Target, a PqqD family protein from Streptomyces (possibly one domain of it): MGAKIQRSFDVRTDVATGSVLLVKGLDAYELDGVGAKVWTLCDGSNDVDQIADIVSSEYQVDRGVVLNDVTAFVASMLKAGLLEG

Starting antibody Fv, numbered sequentially along each chain: VH: EVQLQESGPSLVKPSQTLSLTCSVTGDSIYKHDWSWIRKFPGNKLEYMGYIETDGDTYYHPSLKSRISITRDTSKNQYYLQLNSVTTEDTATYYCARKGLDYWGQGTSVTVSS VL: DIVLTQSPATLSVTPGDSVSLSCRASQSISNALHWYQQKSHESPRLLIKYTKFLASGIPSRFSGSGSGTDFTLSINSVETEDFGMYFCQQDDNFPFTFGGGTKLEIK

Here is the predicted structure of the unmutated complex.
Amino acid sequence: MGAKIQRSFDVRTDVATGSVLLVKGLDAYELDGVGAKVWTLCDGSNDVDQIADIVSSEYQVDRGVVLNDVTAFVASMLKAGLLEG
Amino acid sequence: EVQLQESGPSLVKPSQTLSLTCSVTGDSIYKHDWSWIRKFPGNKLEYMGYIETDGDTYYHPSLKSRISITRDTSKNQYYLQLNSVTTEDTATYYCARKGLDYWGQGTSVTVSS
Amino acid sequence: DIVLTQSPATLSVTPGDSVSLSCRASQSISNALHWYQQKSHESPRLLIKYTKFLASGIPSRFSGSGSGTDFTLSINSVETEDFGMYFCQQDDNFPFTFGGGTKLEIK
């Protein structure tokens, strides 16, 4: 039972064709692919393990690989203040 | 750190299929969407299409009947096929991550008899 | 298709000059306008994403502004390494399109 991951309320989100633009203050971050999917799953309902399960199943990628990548991605986004958990 | 490298023939005859490979290092291709762009003589750039992580593809309407973008995540490569080429397909071809923040170095392709 | 019209086609300047490059879209593309530099024998290099956000490693003498249909890339005090081609690109609507380019050259 891990912390549920939530998008920070002070992040503006713009959706373009297949991409997600995140704006926080003067900084911008663009997400595509798996990163964009993970962002949508960070709605307060899922911990990192649950996110990894969903992504691994949807994209048919080894769960161990996905868990490592999701953990690193979430950690970097937490450090940047884009996610809370 | 992410690096892209195009490979394939530099000369293709009219009516043949152009096949290019993009080899990606420094990250796994399953995590992102990936594009092909070409630059014609005269500095005109065309966004040919891209492939998403779920395998869906999006192709420029003018190419839709002859283009195919595919990938092999186990080799960390993705591919361009362009069927029935003419001399108007002569260009430098680039692979790039969809956001166009990382580009390959480009490969020059001439379509000529 | 959304047409991006860049002007001027060529800018001839002396290092130290400040310049502005224009990109106009045939319809609103919101803020989804991006700028690239391409020097001879190199791949394009991302300068600015979403109108005004500098890409990593890009010097602060570059800036972008605009919205909707009218966009500007500004270079404050051009340096010798800045000469080359500049392209705008939109990804608001597929197919994504590029402008015709502006060549920045030494006077």

The site combines a helical patch (target V34, Y59, D69), a strand face (L21, V23, A28, E30) and loops carrying T17 and D32. The heavy chain mainly meets the helices and D32, and the light chain the strands. All structures are computed, so every effect on binding is a prediction, not a measurement.

The first variant is heavy-chain K31M+F98's introduction as K98F, together with light-chain D91S. Heavy-chain K31 forms a salt bridge with target D69, K98 hydrogen-bonds to the target backbone at T17 and G18, and light-chain D91 lies near the like-charged target E30. The combination is expected to enhance affinity and becomes the parent sequence. M31 keeps its backbone bond to target V34 and packs against V34 and D69, while F98 rests on target G18 and D32. Added packing and less repulsion plausibly outweigh the lost polar bonds.

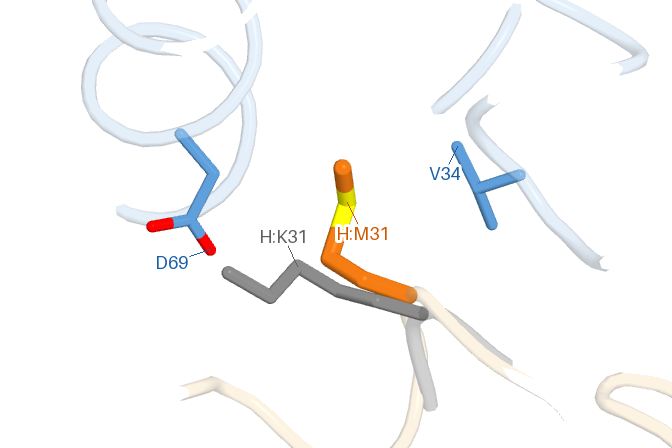
Heavy-chain K31M beside target V34 and D69, with the old side chain gray, the new one orange and target residues blue. In every panel, a dashed line is a polar contact in that particular model; the text counts only contacts that most of the models share.

Next comes heavy-chain Y30V+F98N. Y30 covers target V34, V61 and V66 and hydrogen-bonds to D69; F98 lies on target G18 and D32. Affinity is expected to fall sharply. No reliable pose emerges, perhaps because neither small replacement can cover the surface an aromatic ring does.

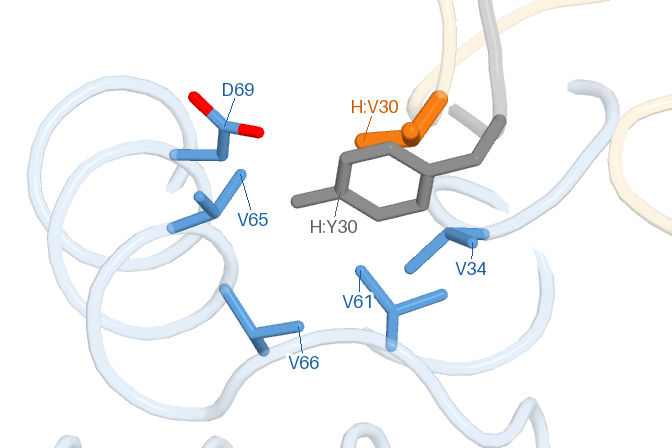
Heavy-chain Y30V with target V34, V61, V65, V66 and D69.

Heavy-chain D33E is combined with light-chain Y50H+F53L. D33 sits near target D32, Y50 touches target A16 and L21 and hydrogen-bonds to E30, and F53 spans target V23 and L26 through A28. This is expected to reduce affinity greatly. H50 keeps only L21 and L53 only A28, while E33 still faces a like charge. Thinner coverage of the strands is a likely cause.

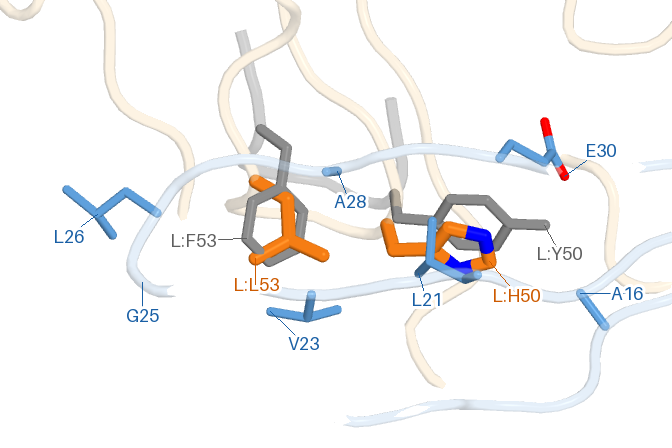
Light-chain Y50H+F53L with target A16, L21, V23, A28 and E30.

Heavy-chain M31K accompanies light-chain I29V+A32G+S91D. M31 packs on target V34 and D69, S91 grazes target T17, and I29 and A32 make no stable contact. A large reduction in affinity is expected, and the placement becomes uncertain. Returning an acid near target E30 may hurt, as may loosening light-chain CDR1.

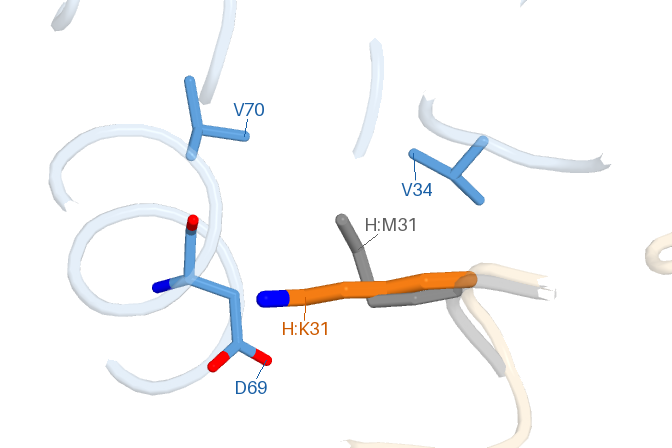
Heavy-chain M31K, overlaid on the parent pose, with target V34, D69 and V70.

In heavy-chain Y30F+H32Q+T53V, the original residues hydrogen-bond to target D69 (Y30) and D32 (H32) and pack on target Y59 (T53). The variant is expected to reduce affinity substantially. F30 and V53 add nonpolar contacts, but F30 has no hydroxyl for D69 and Q32 scarcely reaches D32. Extra packing apparently cannot replace bonds to these acids.

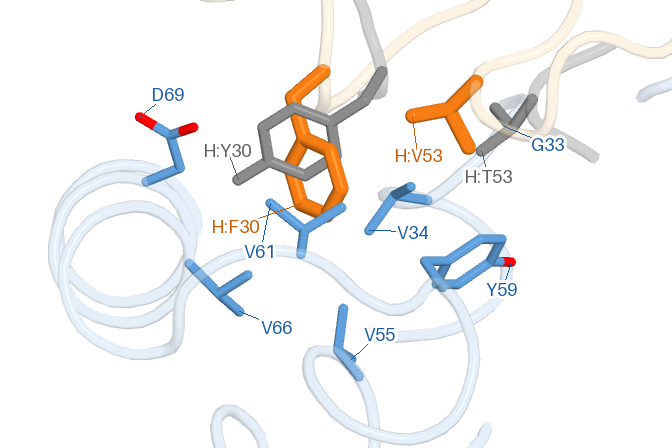
Heavy-chain Y30F+T53V with target V34, V55, Y59, V61, V66 and D69.

Heavy-chain D33Y+G99A is tried with light-chain K49G. D33 bonds through its backbone to target D32, G99 brushes target E30, and K49 forms a salt bridge with E30. Affinity is expected to drop steeply. The antibody adopts another pose, with Y33 on target G25 and L26 and A99 on target R12. Leaving E30 without a positive partner may destabilize the original arrangement.

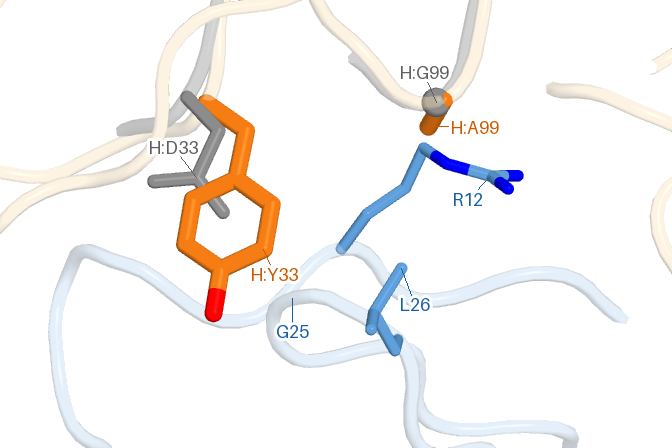
Heavy-chain D33Y+G99A near target R12, G25 and L26, with the parent overlaid on the new pose.

Another variant joins heavy-chain M31H to light-chain Y50H+F53R+S91Y. M31 contacts target V34 and D69, Y50 and F53 cover the strands, and S91 lies beside target T17. It is expected to reduce affinity markedly. No dependable pose remains to explain why, though polar replacements may suit the nonpolar strand surface poorly.

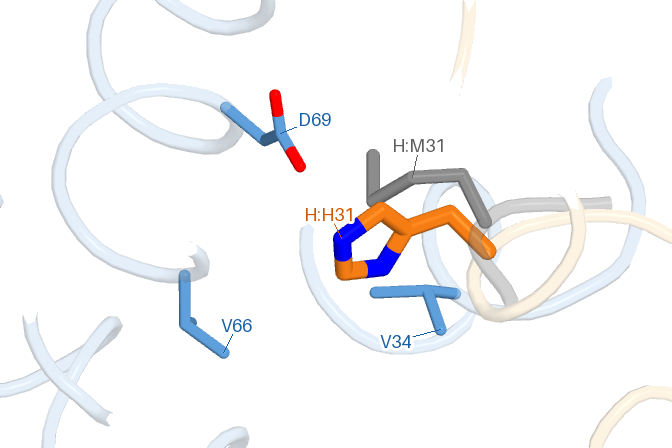
Heavy-chain M31H, overlaid on the parent pose, with target V34, V66 and D69.

Light-chain S91P+D92A alters two neighbors of target T17: S91 touches it lightly and D92 makes a backbone hydrogen bond. The pair is expected to reduce affinity severely, and the pose is unresolved. Alanine could make the same backbone bond, so distortion of the loop by proline is a reasonable suspicion.

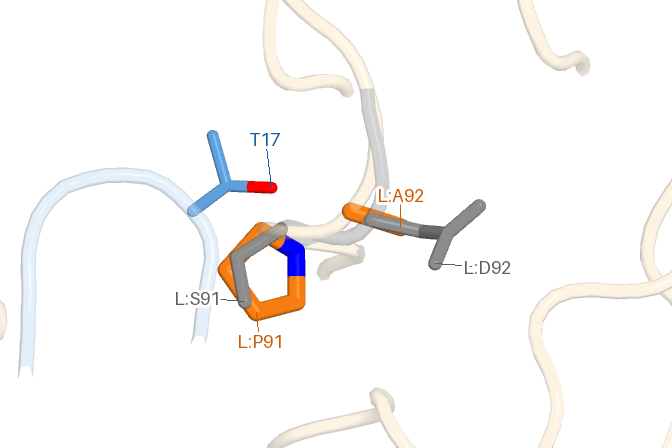
Light-chain S91P+D92A, overlaid on the parent pose, beside target T17.

Heavy-chain Y30F+M31W+H32D comes with light-chain F53Y. The heavy-chain residues engage target V34, D69 and D32, while F53 covers target V23 and L26 through A28. Expected affinity is far lower, with no trustworthy placement. An acid facing target D32 and the missing hydroxyl at heavy-chain 30 are both plausible liabilities.

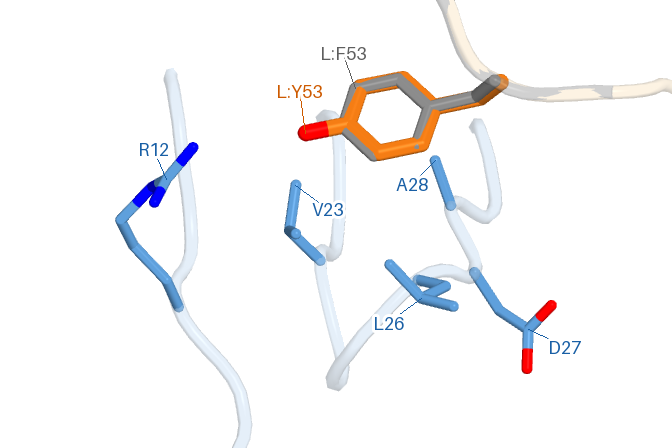
Light-chain F53Y, overlaid on the parent pose, with target R12, V23, L26, D27 and A28.

Heavy-chain D33S is paired with light-chain Y50D+D92N. D33 and D92 make backbone bonds to target D32 and T17, respectively, and Y50 reaches target A16, L21 and E30. This is expected to reduce affinity heavily. Both backbone bonds survive, but D50 loses A16 and E30 and approaches the acidic target D14, making it the likeliest culprit.

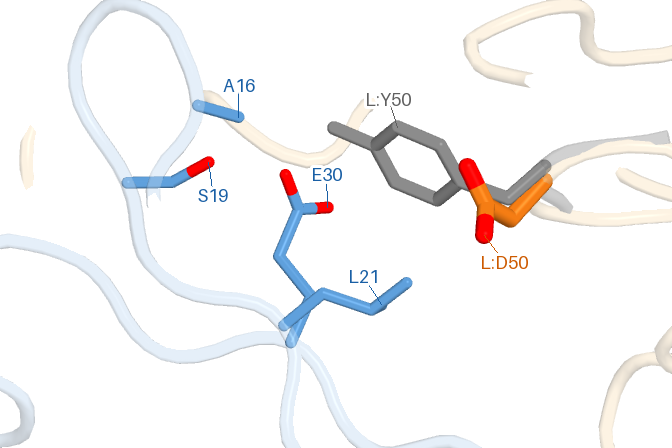
Light-chain Y50D with target A16, S19, L21 and E30.

Light-chain K49R+Y50F+F53I changes both polar partners of target E30, K49 and Y50, and the ring lying over target V23 and A28. A strong reduction in affinity is expected. The model settles on no clear pose, suggesting that this face needs particular shapes and hydrogen bonds beyond similar charge and hydrophobicity.

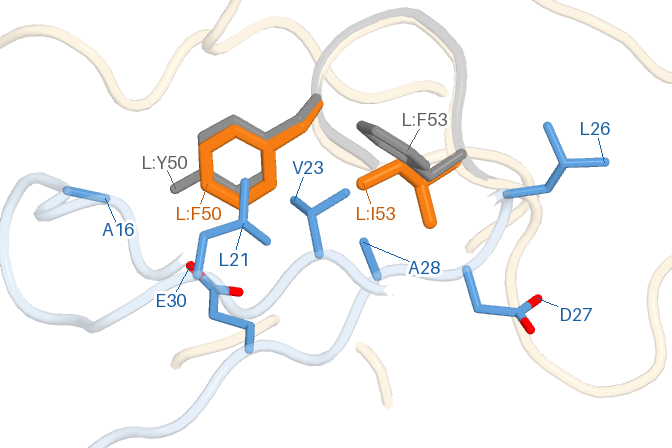
Light-chain Y50F+F53I, overlaid on the parent pose, with target A16, L21, V23, A28 and E30.

Heavy-chain H32Y+F98Y joins light-chain Y50T+S91V. H32 and F98 both meet target D32, Y50 bonds to target E30, and S91 skims target T17. The set is expected to reduce affinity considerably. The pose is too uncertain to assign blame, although threonine probably lacks the reach of Y50.

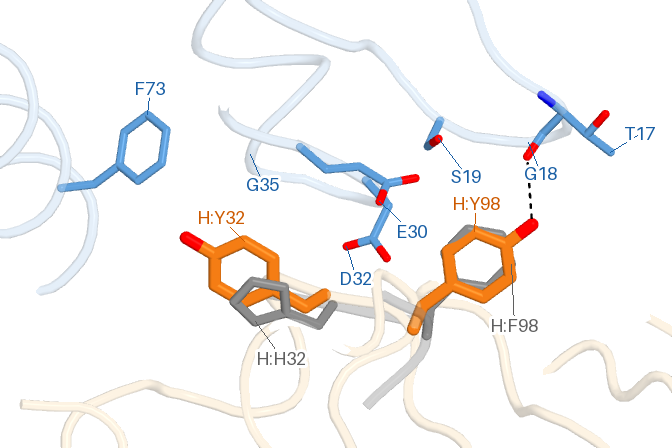
Heavy-chain H32Y+F98Y with target T17, G18, E30 and D32.

Heavy-chain S28D+D33Y is combined with light-chain F53S+S91K. S28 hydrogen-bonds to target D69, D33 sits against the like-charged target D32, F53 covers the strand edge, and S91 hardly contacts the target. This variant is expected to enhance affinity and becomes the parent sequence. Y33 packs on target G18, D32 and G33, keeping the backbone bond. K91 takes over the salt bridge to target E30, while light-chain K49 turns to the target A28 backbone. These gains seem to outweigh D28 facing D69 and S53 losing target V23 and L26, although S53 also bonds to A28. Unlike in the earlier D33Y variant, E30 still has a lysine partner.

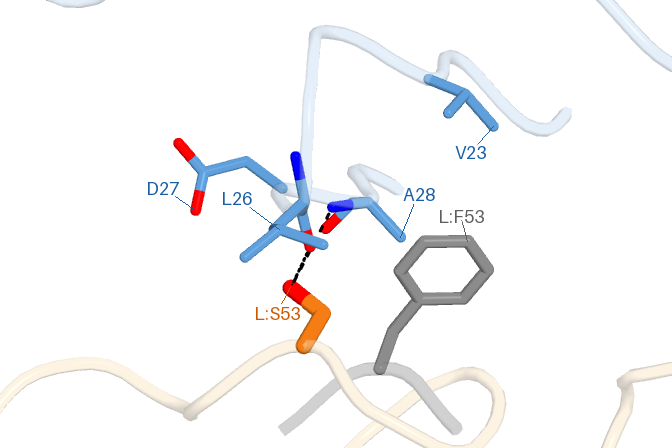
Light-chain F53S with target V23, L26, D27 and A28.

Heavy-chain D28S with light-chain S53F reverses two of those substitutions. D28 presses against target D69, and S53 contacts target D27 and A28. The change is expected to enhance affinity and gives the new parent sequence. S28 trades repulsion for a hydrogen bond, and F53 regains target V23 and L26. The preceding gain therefore appears to come from heavy-chain D33Y and light-chain S91K, whose contributions remain unseparated.

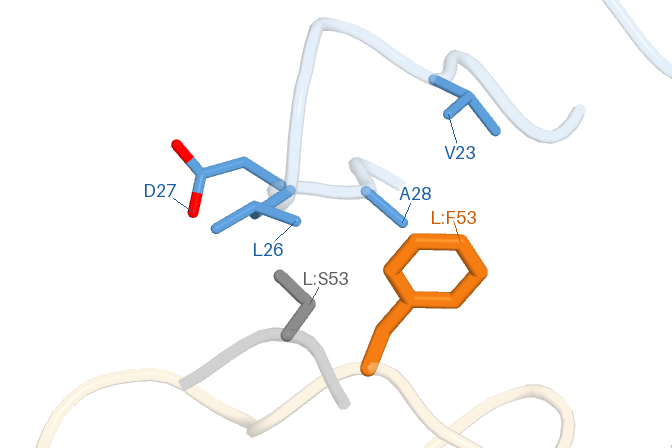
Light-chain S53F with target V23, L26, D27 and A28.

Heavy-chain Y30F+F98Y is tried with light-chain F53P. Y30 covers the helical valines and bonds to target D69, F98 packs on target G18 and D32, and F53 spans the strand edge. Affinity is expected to decrease. Y98 gains a bond to the target T17 backbone, but F30 loses D69, P53 loses target L26 and D27, and heavy-chain H32 stops bonding to D32. The new bond seemingly cannot offset these losses.

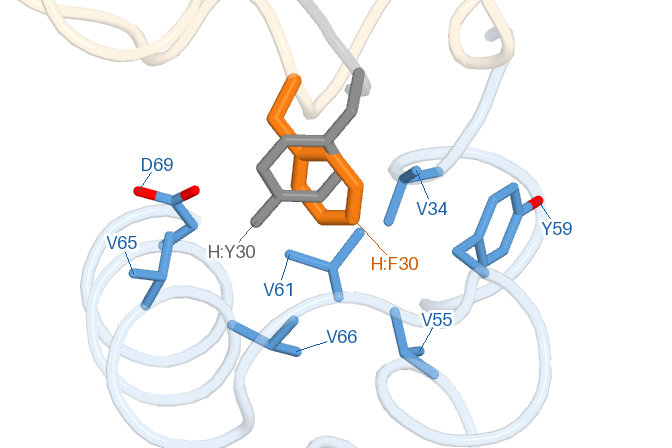
Heavy-chain Y30F with target V34, Y59, V61, V65, V66 and D69.

Heavy-chain Y30L accompanies light-chain L54R+D92L. Y30 contacts target V34, V61, V65, V66 and D69, L54 has no lasting contact, and D92 bonds to target T17. This is expected to reduce affinity sharply. L92 preserves the backbone bond and R54 stays clear of the target, so suspicion falls on L30, which retains only V34 and V61.

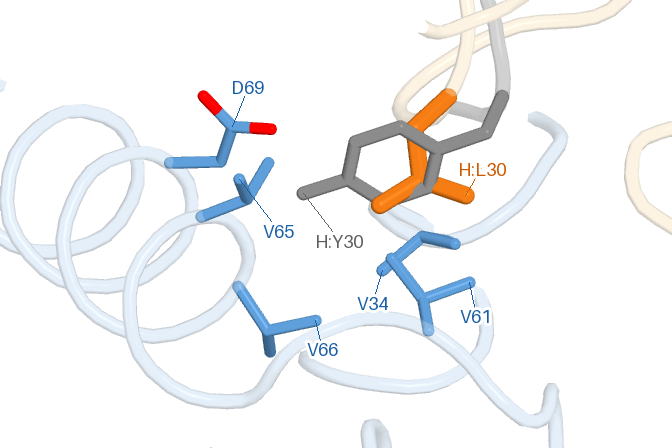
Heavy-chain Y30L with target V34, V61, V65, V66 and D69.

Heavy-chain M31L+T53Y+F98R comes with light-chain Y50Q. M31 packs on target V34 and D69, T53 on Y59, and F98 on G18 and D32, while Y50 now bonds to both target S19 and E30. A major loss of affinity is expected. No credible pose is found; removing the rings at 98 and 50 or crowding Y59 could each contribute.

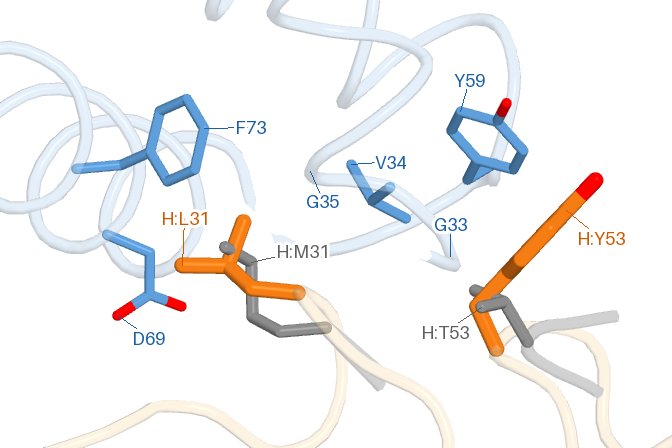
Heavy-chain M31L+T53Y with target G33, V34, Y59, D69 and F73.

Heavy-chain S28Y+M31K+Y33D+G99T alters the hydrogen bond from S28 to target D69, the packing of M31 on V34 and of Y33 around D32, and the faint contact of G99 with E30. It is expected to reduce affinity. Y28 and T99 add packing, but the S28 bond disappears, K31 forms no salt bridge, and D33 again faces target D32. Lost packing at 31 and 33 and renewed repulsion probably dominate.

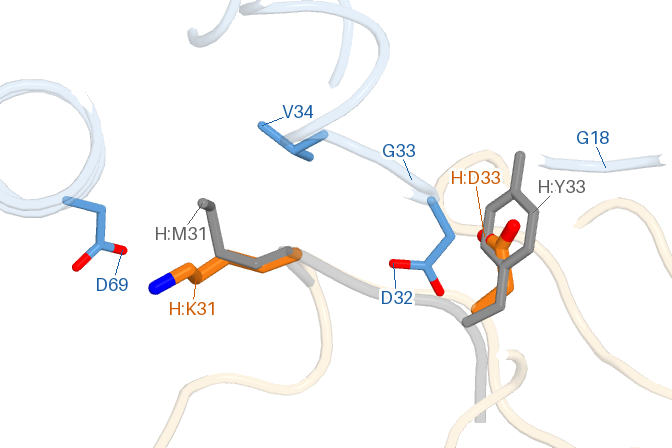
Heavy-chain M31K+Y33D with target G18, D32, G33, V34 and D69.

The best design carries heavy-chain K31M+D33Y+K98F and light-chain D91K. Its modeled interface is confident, and it is expected to enhance affinity greatly over the start.

Final sequence: VH: EVQLQESGPSLVKPSQTLSLTCSVTGDSIYMHYWSWIRKFPGNKLEYMGYIETDGDTYYHPSLKSRISITRDTSKNQYYLQLNSVTTEDTATYYCARFGLDYWGQGTSVTVSS VL: DIVLTQSPATLSVTPGDSVSLSCRASQSISNALHWYQQKSHESPRLLIKYTKFLASGIPSRFSGSGSGTDFTLSINSVETEDFGMYFCQQKDNFPFTFGGGTKLEIK

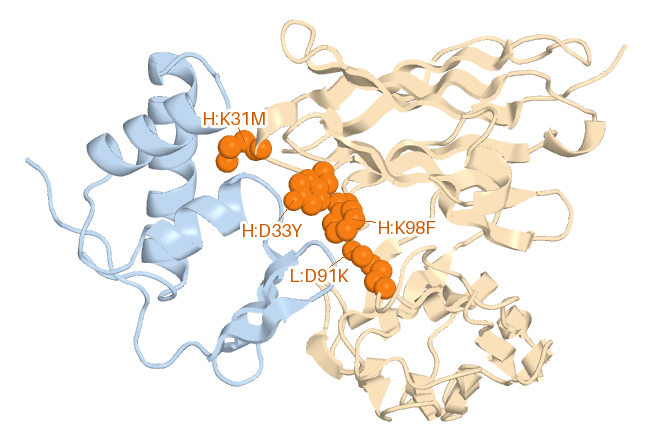
The final complex, with the target pale blue, the antibody pale orange and side chains that differ from the start as orange spheres.

The predictions favor aromatic coverage combined with polar partners for the target's acids, though every variant changes several residues and individual preferences are inferred. On the helical patch, heavy-chain Y30 covers the valines and joins S28 in bonding to target D69, while M31 packs on V34 and T53 on Y59. Around target D32, the favored heavy-chain residues are a hydrogen-bonding H32 and the rings of Y33 and F98.

On the strands, the models prefer light-chain Y50 over target L21 with its hydroxyl toward S19 and E30, F53 over V23 and A28, and a lysine paired with E30, here K91. Light-chain K49 bonds to the target A28 backbone, and position 92 holds T17 through its own backbone. They disfavor acids facing target E30, D32 or D69, smaller side chains at heavy-chain 30 or light-chain 50 and 53, and removal of either tyrosine's hydroxyl at heavy-chain 30 and light-chain 50.